# Designing a minibinder for a DUF4252 protein

The target is a DUF4252 domain-containing protein from unclassified Prevotellaceae.

Target sequence: MKRLVILLAFTACQLFAMAQKELHIGPLFEGKIVPHDQMVETRVRGRSLSKYGLTYFHSLRFEPSGKEEKTLKKLLKEDMAERASQEYKCYIDDEKDLYQVFMQLPAVNGKNRMLCYKQHYDRVLVIYMEGPGASFNTLEKMSNK

Starting binder: EDEDFEDDDDYDRVRVSYPDKSPDDFGILARLVDLAEENKDSSKLKYSKESPNRITIKARFKSDDPDTQEIIDLLLKLIRNQIREMMRNF

The predicted pose of the binder on its target:
């Protein structure tokens, strides 16, 4: 009995860790692709976020090396390939050196989740959000105000 | 999932990390960090420094303290600006 309970608890912890790594690009947020000391990171949780319909906001801003850029785009393509076409949007404009990806992730505990990636020239902004307003249409409407 | 960033109903939590080189074009972030350091002894803020360029701010939700209110307002402005930058198409 005690051994079985310990195994189930350990397995549950591993499932949570796997859920946090459900994205191939997930290690970026852990500093495993671009070191933390090369990124401006803003991570916010709390009741003031309700102004934007959010419960969690996590952004990373950085300038990747050529190798890091190739790795990130490869991981994003893998993440998109694992999703239905209505679950993401990808915009590419080679003349403006613009690459944008928006991914709607499966809800967790009834909360929408969204990953956004934008590279313009050599500058990257990544935003992960949770909350009722973490959807493309809601964020698009908010950005037009 | 850092233990230092766990949810607390009375506080908004902010973790800011930035490059070792001080970026001079991060005006909102710089003002946030300055206000947090100026108020590190306040009962309305909790401030911790995990490394020279990584800080955590816990600001009491709906405080009547002007500096705490400014921190929350700057944070919300930063979030709005980053969402607008992200959503802008050409």
């Amino acid at each position: 009995m005690k051994r079985l309970v310990i195994l189930l608890a350990f397995t549950a912890c591993q499932l949570f860790a796997m859920a946090q790594k459900e994205l191939h690009i997930g290690p970026l947020f852990e500093g495993k692709i671009v070191p933390h000391d090369q990124m401006v990171e803003t991570r916010v949780r709390g009741r003031s976020l309700s102004k934007y319909g959010l419960t969690y906001f996590h952004s990373l801003r950085f300038e990747p090396s050529g190798k890091e850029e190739k790795t990130l785009k490869k991981l994003l393509k893998e993440d998109m390939a694992e999703r239905a076409s209505q679950e993401y949007k990808c915009y590419i404009d080679d003349e403006k050196d613009l690459y944008q990806v928006f991914m709607q992730l499966p809800a967790v505990n009834g909360k929408n989740r969204m990953l956004c990636y934008k590279q313009h020239y050599d500058r990257v902004l990544v935003i992960y959000m949770e909350g009722p307003g973490a959807s493309f249409n809601t964020l698009e409407k908010m950005s037009n105000k | 999932e850092d233990e230092d960033f766990e949810d607390d109903d009375d506080y908004d939590r902010v973790r800011v990390s930035y490059p070792d080189k001080s970026p001079d074009d991060f005006g909102i972030l710089a003002r946030l960090v300055d206000l947090a350091e100026e108020n590190k002894d306040s009962s309305k803020l909790k401030y911790s420094k995990e490394s020279p360029n990584r800080i955590t701010i816990k600001a009491r939700f709906k405080s009547d303290d002007p500096d705490t209110q400014e921190i929350i307002d700057l944070l919300l402005k930063l979030i709005r600006n980053q969402i607008r930058e992200m959503m802008r198409n050409f």

Every structure and change in binding described here is predicted rather than measured.

## The first strand and neighbouring loops

Does the E1M, V14P, P19D variant bind less well than the starting design?

Result: No, it is predicted to bind about as well. Position 1 no longer grazes the target's Arg43, Pro14 gives up valine's contact with the target's Val44, and Asp19 loses proline's contact with the target's Val40. The binder shifts, perhaps because proline suits a strand poorly, but the starting design remains the best so far.

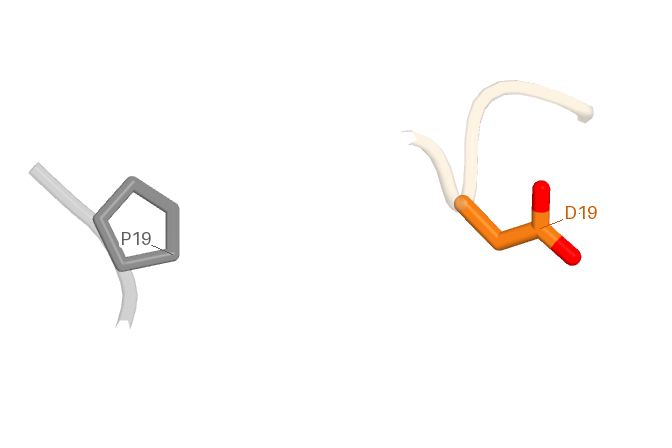
P19D, with the old binder overlaid on the new pose: old side chains are gray, new ones orange and target residues blue, though none is near enough to appear here. Each close-up shows one of several predicted models, with close polar atoms joined by dashes; only those that persist from model to model count as bonds in the text.

Is the F5E, D7E, V14W variant worth synthesizing for tighter binding?

Result: Probably not, as predicted binding looks unchanged. In the N-terminal loop, Glu5 loses phenylalanine's contacts with the target's Arg43, Val44 and Arg45, and Glu7 finds no steady partner. Trp14 touches the target's Val44 just as valine did, so its bulk seems to add little.

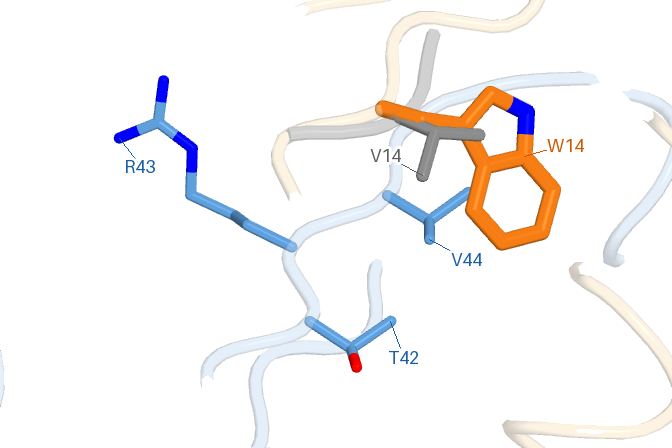
V14W beside the target's Thr42, Arg43 and Val44.

How do F5E, R13M and R15D affect the bound state?

Result: Its predicted stability is essentially unaltered. Met13 and Asp15 keep the backbone hydrogen bonds to the target's Arg45 and Arg43, and Met13 also rests against Arg45. Asp15 turns a like-charge pairing with Arg43 into a salt bridge. Losing the contacts of the binder's Phe5 and the bridge from its Asp2 may offset this.

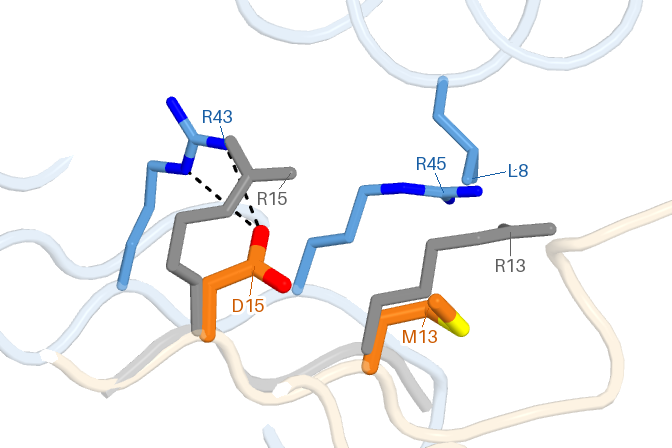
R15D and R13M with the target's Arg43 and Arg45.

## The second helix and the ends of the strand

Does the V16H, I83P, R84Q variant bind less well than the best design so far?

Result: Yes, it is predicted to bind far less well, and cannot be placed reliably on the target. Ile83 had nestled among the target's Phe57, Met129, Leu139 and Met142, while Arg84 reached the target's Ser143 and Lys145. Val16 had only brushed the target's Glu41. Proline lacks the backbone NH a helix needs, making I83P the likeliest cause, though it is not tested alone.

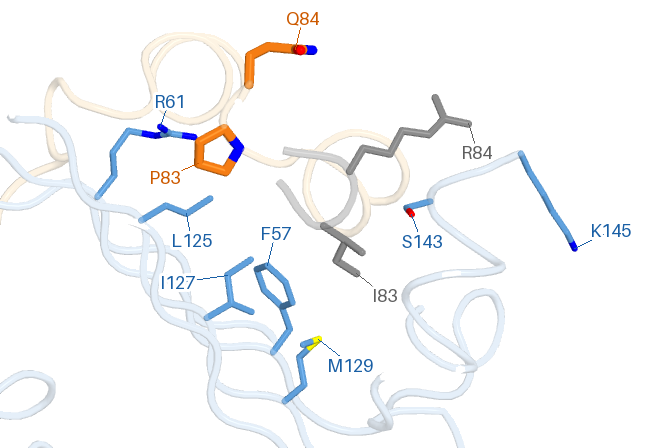
I83P and R84Q overlaid on the earlier pose, near the target's Phe57, Met129, Ser143 and Lys145.

Would the R54T, I79Y, I83Y variant be worth making?

Result: Probably not; the prediction is about the same. Tyr79 trades the target's Val44 for Leu49, Leu54 and Met142, keeping Tyr52 and Phe57. Tyr83 leaves the target's Phe57 and Met129 but hydrogen-bonds to the backbone of Leu139 and Ser143. Thr54 gives up only marginal contacts. This hydrophobic surface appears to accept rings without rewarding them.

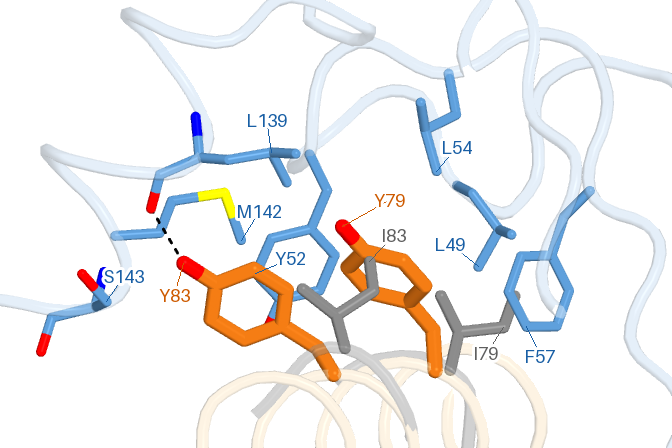
I83Y and I79Y among the target's Tyr52, Phe57, Leu139 and Met142.

What is the impact of R13F, S17N and I83V on the bound state?

Result: The modelled complex is about as stable as before. Phe13 preserves the backbone bond to the target's Arg45. Asn17 keeps serine's pairing with the target's Glu41 and adds hydrogen bonds to the backbone of His36 and Met39. The shorter Val83 no longer reaches the target's Met129, so gains and losses may cancel.

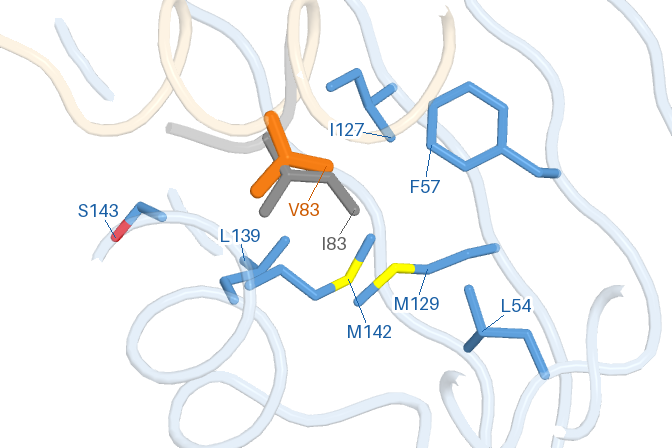
I83V facing the target's Phe57, Met129, Leu139 and Met142.

Do I72L, Q82R and F90L weaken binding?

Result: No, computed binding holds steady. Leu72, like isoleucine, only skims the target's Ser48. Arg82 stays against the target's Phe57 but loses glutamine's hydrogen bond to Ser59 and brings positive charge near Arg61. At the binder's tip, Leu90 moves from the target's Lys96, Leu98 and Lys118 to Tyr91, Gln100 and Phe102, which may compensate.

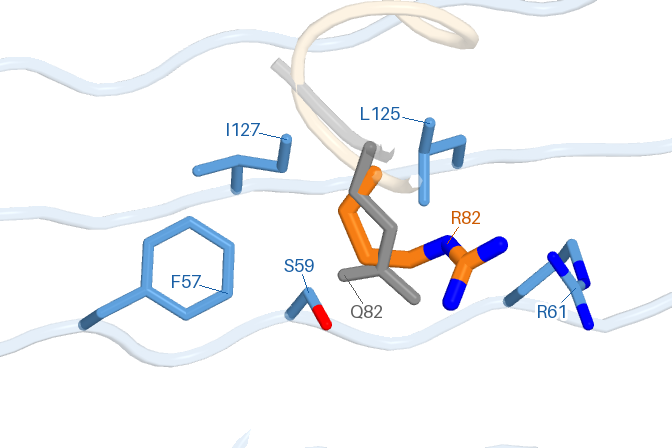
Q82R near the target's Phe57, Ser59 and Arg61.

Is the P19I, K77W, R88Q variant a good candidate for tighter binding?

Result: Probably not, since no real change is predicted. Ile19 extends proline's contact with the target's Val40 to Gln38 and Met39. Trp77 loses lysine's faint contact with the target's Tyr52. Gln88 keeps the backbone bond to the target's Gln100 and removes a like charge near Lys118. The contacts do not explain why these apparent gains bring nothing.

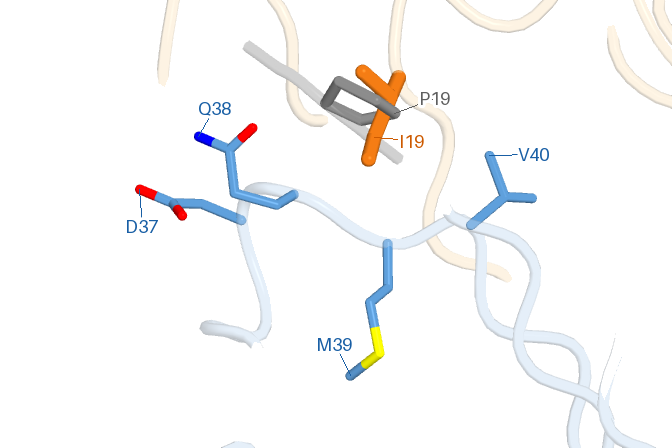
P19I alongside the target's Gln38, Met39 and Val40.

How would you characterise the bound state after F5R, D12W and R80L?

Result: It is predicted to be strongly destabilised, with the binder in a different pose. Asp12 had hydrogen-bonded to the target's Ser48 and the backbone of Arg47 and Ser48, where a helix begins and a carboxylate is well suited. Trp12 instead lies against the target's Thr42. Arg5 has no steady partner, and Leu80 still meets the target's Tyr52. Because losing Phe5 was tolerated earlier, D12W is the leading suspect, although the other substitutions may contribute.

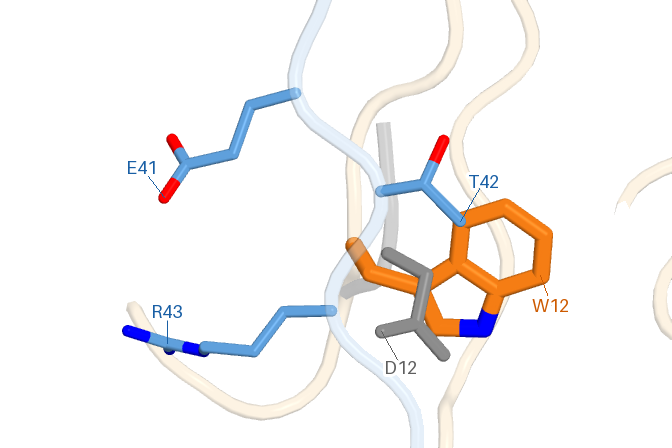
D12W, with the old binder overlaid on the new pose, near the target's Glu41, Thr42 and Arg43.

Does the V14Q, P19R variant bind less well than the best design so far?

Result: No, it is expected to bind just as well. The polar Gln14 loses the target's Val44, and Arg19 exchanges the target's Val40 for a salt bridge with Glu63. The pose shifts, as it did when these positions last changed together. The starting design is still the best so far.

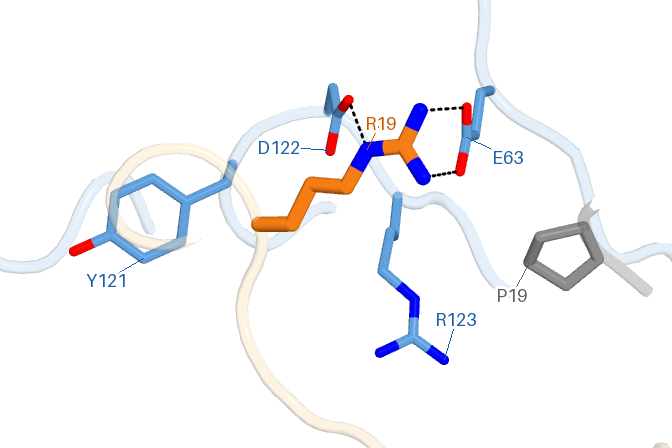
P19R, with the old binder overlaid on the new pose, near the target's Glu63 and Arg123.

## The strand's side chains and the helix tip

Is the R15L, S17N variant worth synthesizing?

Result: Yes, likely, as it is predicted to bind better. Leu15 keeps the backbone pairing, removes the positive charge beside the target's Arg43, and lies against both Glu41 and Arg43. Asn17 again bonds to the backbone of the target's His36 and Met39. S17N brought no net gain in other company, which hints that leucine matters, but neither is tested alone. Both are carried forward in the new best design so far.

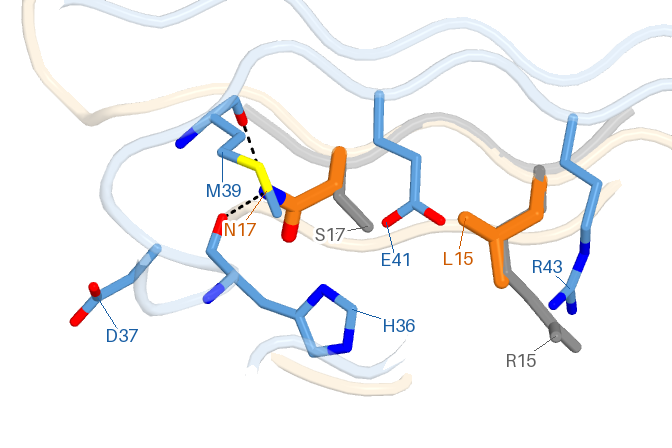
S17N and R15L with the target's His36, Met39, Glu41 and Arg43.

What do R54L, F61T and M86W do to the bound state?

Result: The prediction is that they destabilise it. Leu54 forfeits the salt bridge that arginine now makes with the target's Glu41, and Thr61 retains little of phenylalanine's contact with the target's Arg47 and Ser48. Trp86 fills methionine's site by the target's Phe102, Cys116 and Tyr117 and reaches further, while the binder's Leu76 and Ile79 lose the target's Tyr52. Any of the three substitutions could be responsible.

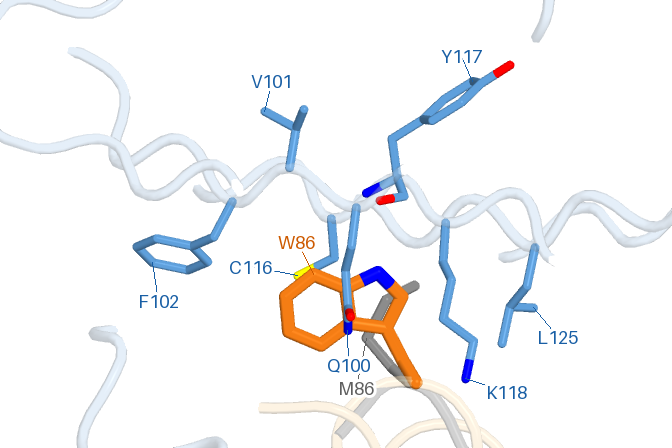
M86W among the target's Gln100, Phe102, Cys116, Tyr117 and Lys118.

Does the L29S, R84K variant bind less well than the best design so far?

Result: Yes, predicted binding is weaker. Lys84 touches the target's Ser143 as arginine did, and Ser29, in the first helix, loses only a glancing contact with the target's Val40. The contacts do not explain the decline; a small polar residue at 29 might loosen the binder's own fold.

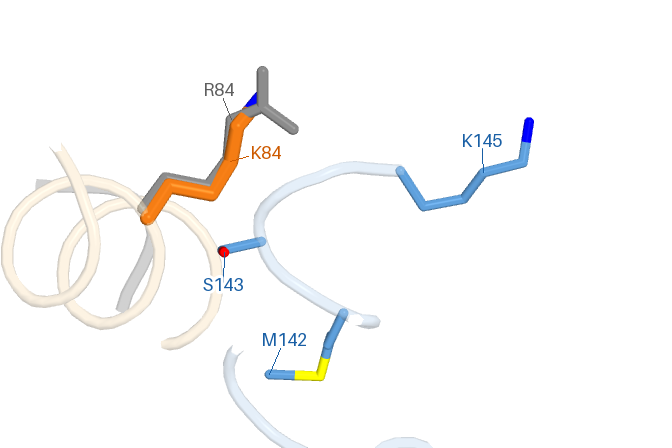
R84K next to the target's Met142, Ser143 and Lys145.

Would the F5M, S22Y, M86F variant be worth making?

Result: Yes, probably, because tighter binding is predicted. Phe86 keeps the backbone bond to the target's Gln100 and sits against Val101, Phe102, Cys116, Tyr117 and Lys118, giving up Leu125 and Ile127. A rigid ring may suit this largely hydrophobic pocket. Tyr22 reaches the target's Val40, which serine did not, while position 5 is unengaged before and after. The credit cannot be divided, and all three are carried forward.

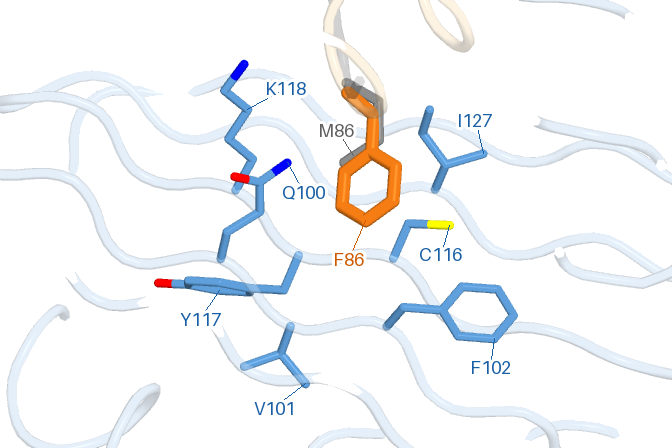
M86F against the target's Val101, Phe102, Cys116 and Tyr117.

## The loops and the rim of the helix site

How do N17Q, F26H and R80L affect the bound state?

Result: The modelled complex is destabilised. Gln17 keeps its strand pairing but loses the bonds to the target's His36 and Met39, plausibly because the longer side chain misplaces its amide. His26 loses phenylalanine's contact with the target's Val40. Leu80 still touches the target's Tyr52 but cannot reproduce arginine's hydrogen bonds to the backbone of Met142 and Lys145. Each loss may contribute.

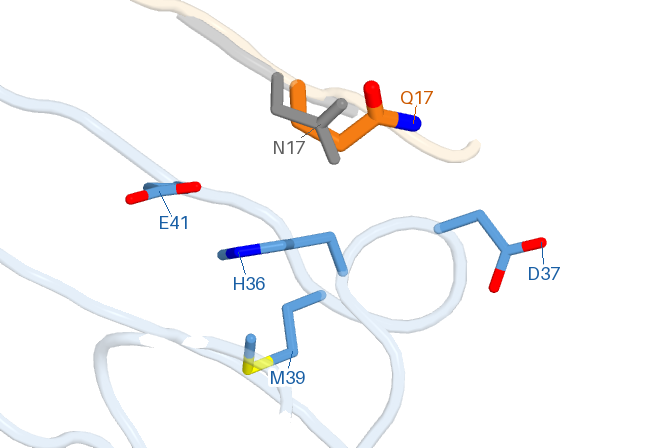
N17Q near the target's His36, Met39 and Glu41.

Do F26L, F61M and N89S weaken binding?

Result: Yes, according to the prediction. Leu26 no longer reaches the target's Val40, and Met61 keeps the target's Arg47 but loses Ser48. Ser89 gives up asparagine's hydrogen bond to the target's Lys118 and its close contact with Tyr91 and Leu98. Both variants replacing the binder's Phe61 fare worse, suggesting that its ring is useful.

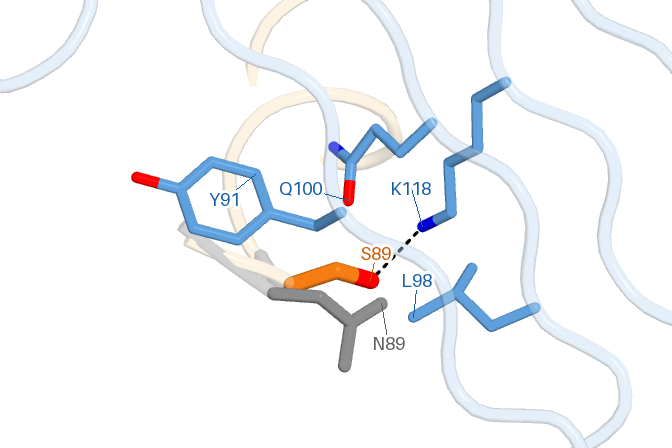
N89S near the target's Tyr91, Leu98 and Lys118.

Is the Y22Q, L76M, N89V variant worth synthesizing?

Result: Probably not; computed binding looks unchanged. Gln22 loses the target's Val40, Met76 keeps the target's Ser48 but loses Tyr52, and Val89 has no steady partner. A new salt bridge from the binder's Asp24 to the target's Arg123 may compensate. Even so, neither Tyr22 nor Asn89 appears indispensable, and this variant is not adopted.

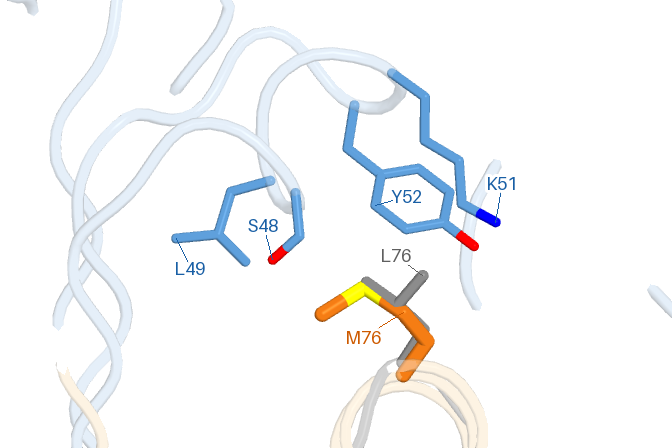
L76M beside the target's Ser48, Leu49 and Tyr52.

What is the impact of V16I, D25H and E85D on the bound state?

Result: It is predicted to be stabilised. Asp85 keeps glutamate's salt bridge with the target's Arg61 and adds another with Lys118, so the shorter acid seems better placed between them. Ile16 only brushes the target's Glu41, as valine did, and position 25 still has no steady target contact. E85D is the most visible explanation, though effects on the binder's fold cannot be excluded. All three are kept.

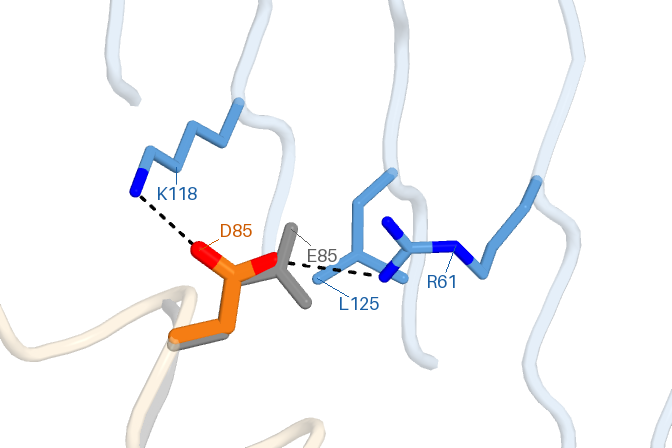
E85D with the target's Arg61, Lys118 and Leu125.

## What this target wants from a binder

The best design overall carries F5M, R15L, V16I, S17N, S22Y, D25H, M86F and E85D. It is predicted to bind far better than the starting design, with a confidently modelled interface.

Final binder: EDEDMEDDDDYDRVLINYPDKYPDHFGILARLVDLAEENKDSSKLKYSKESPNRITIKARFKSDDPDTQEIIDLLLKLIRNQIRDFMRNF

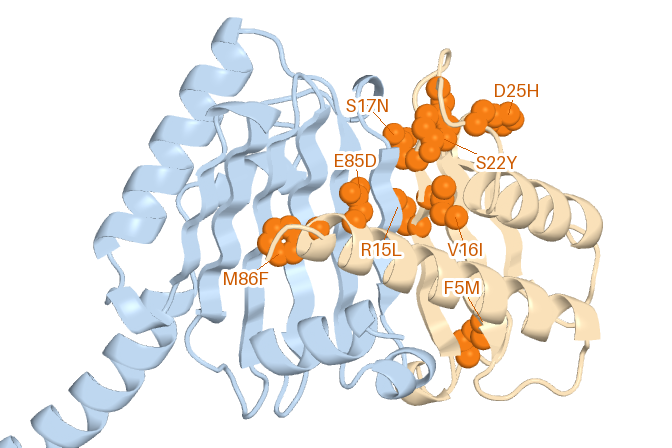
The final complex, with the target pale blue, the binder pale orange and the changed side chains as orange spheres.

The predictions favor a binder strand whose residues 13, 15 and 17 pair through the backbone with the target's Arg45, Arg43 and Glu41. They favor leucine at 15 together with asparagine at 17, and retaining Asp12 and Phe61 beside the target's Arg47 and Ser48.

Along the second helix, they favor hydrophobic side chains at 76, 79, 83 and 87, covering the target's Tyr52, Phe57, Leu139 and their neighbours, with some freedom in size. The best design also has phenylalanine at 86 by the target's Phe102, arginine at 80 bonding to the target's C-terminal backbone, and aspartate at 85 between the target's Arg61 and Lys118.

Since substitutions came in groups, the warnings are inferences. The predictions argue most strongly against proline at 83 and a bulky residue at 12, and more tentatively against leucine at 80, glutamine at 17 and removing the ring at 61. Extra contacts alone often leave predicted binding unchanged.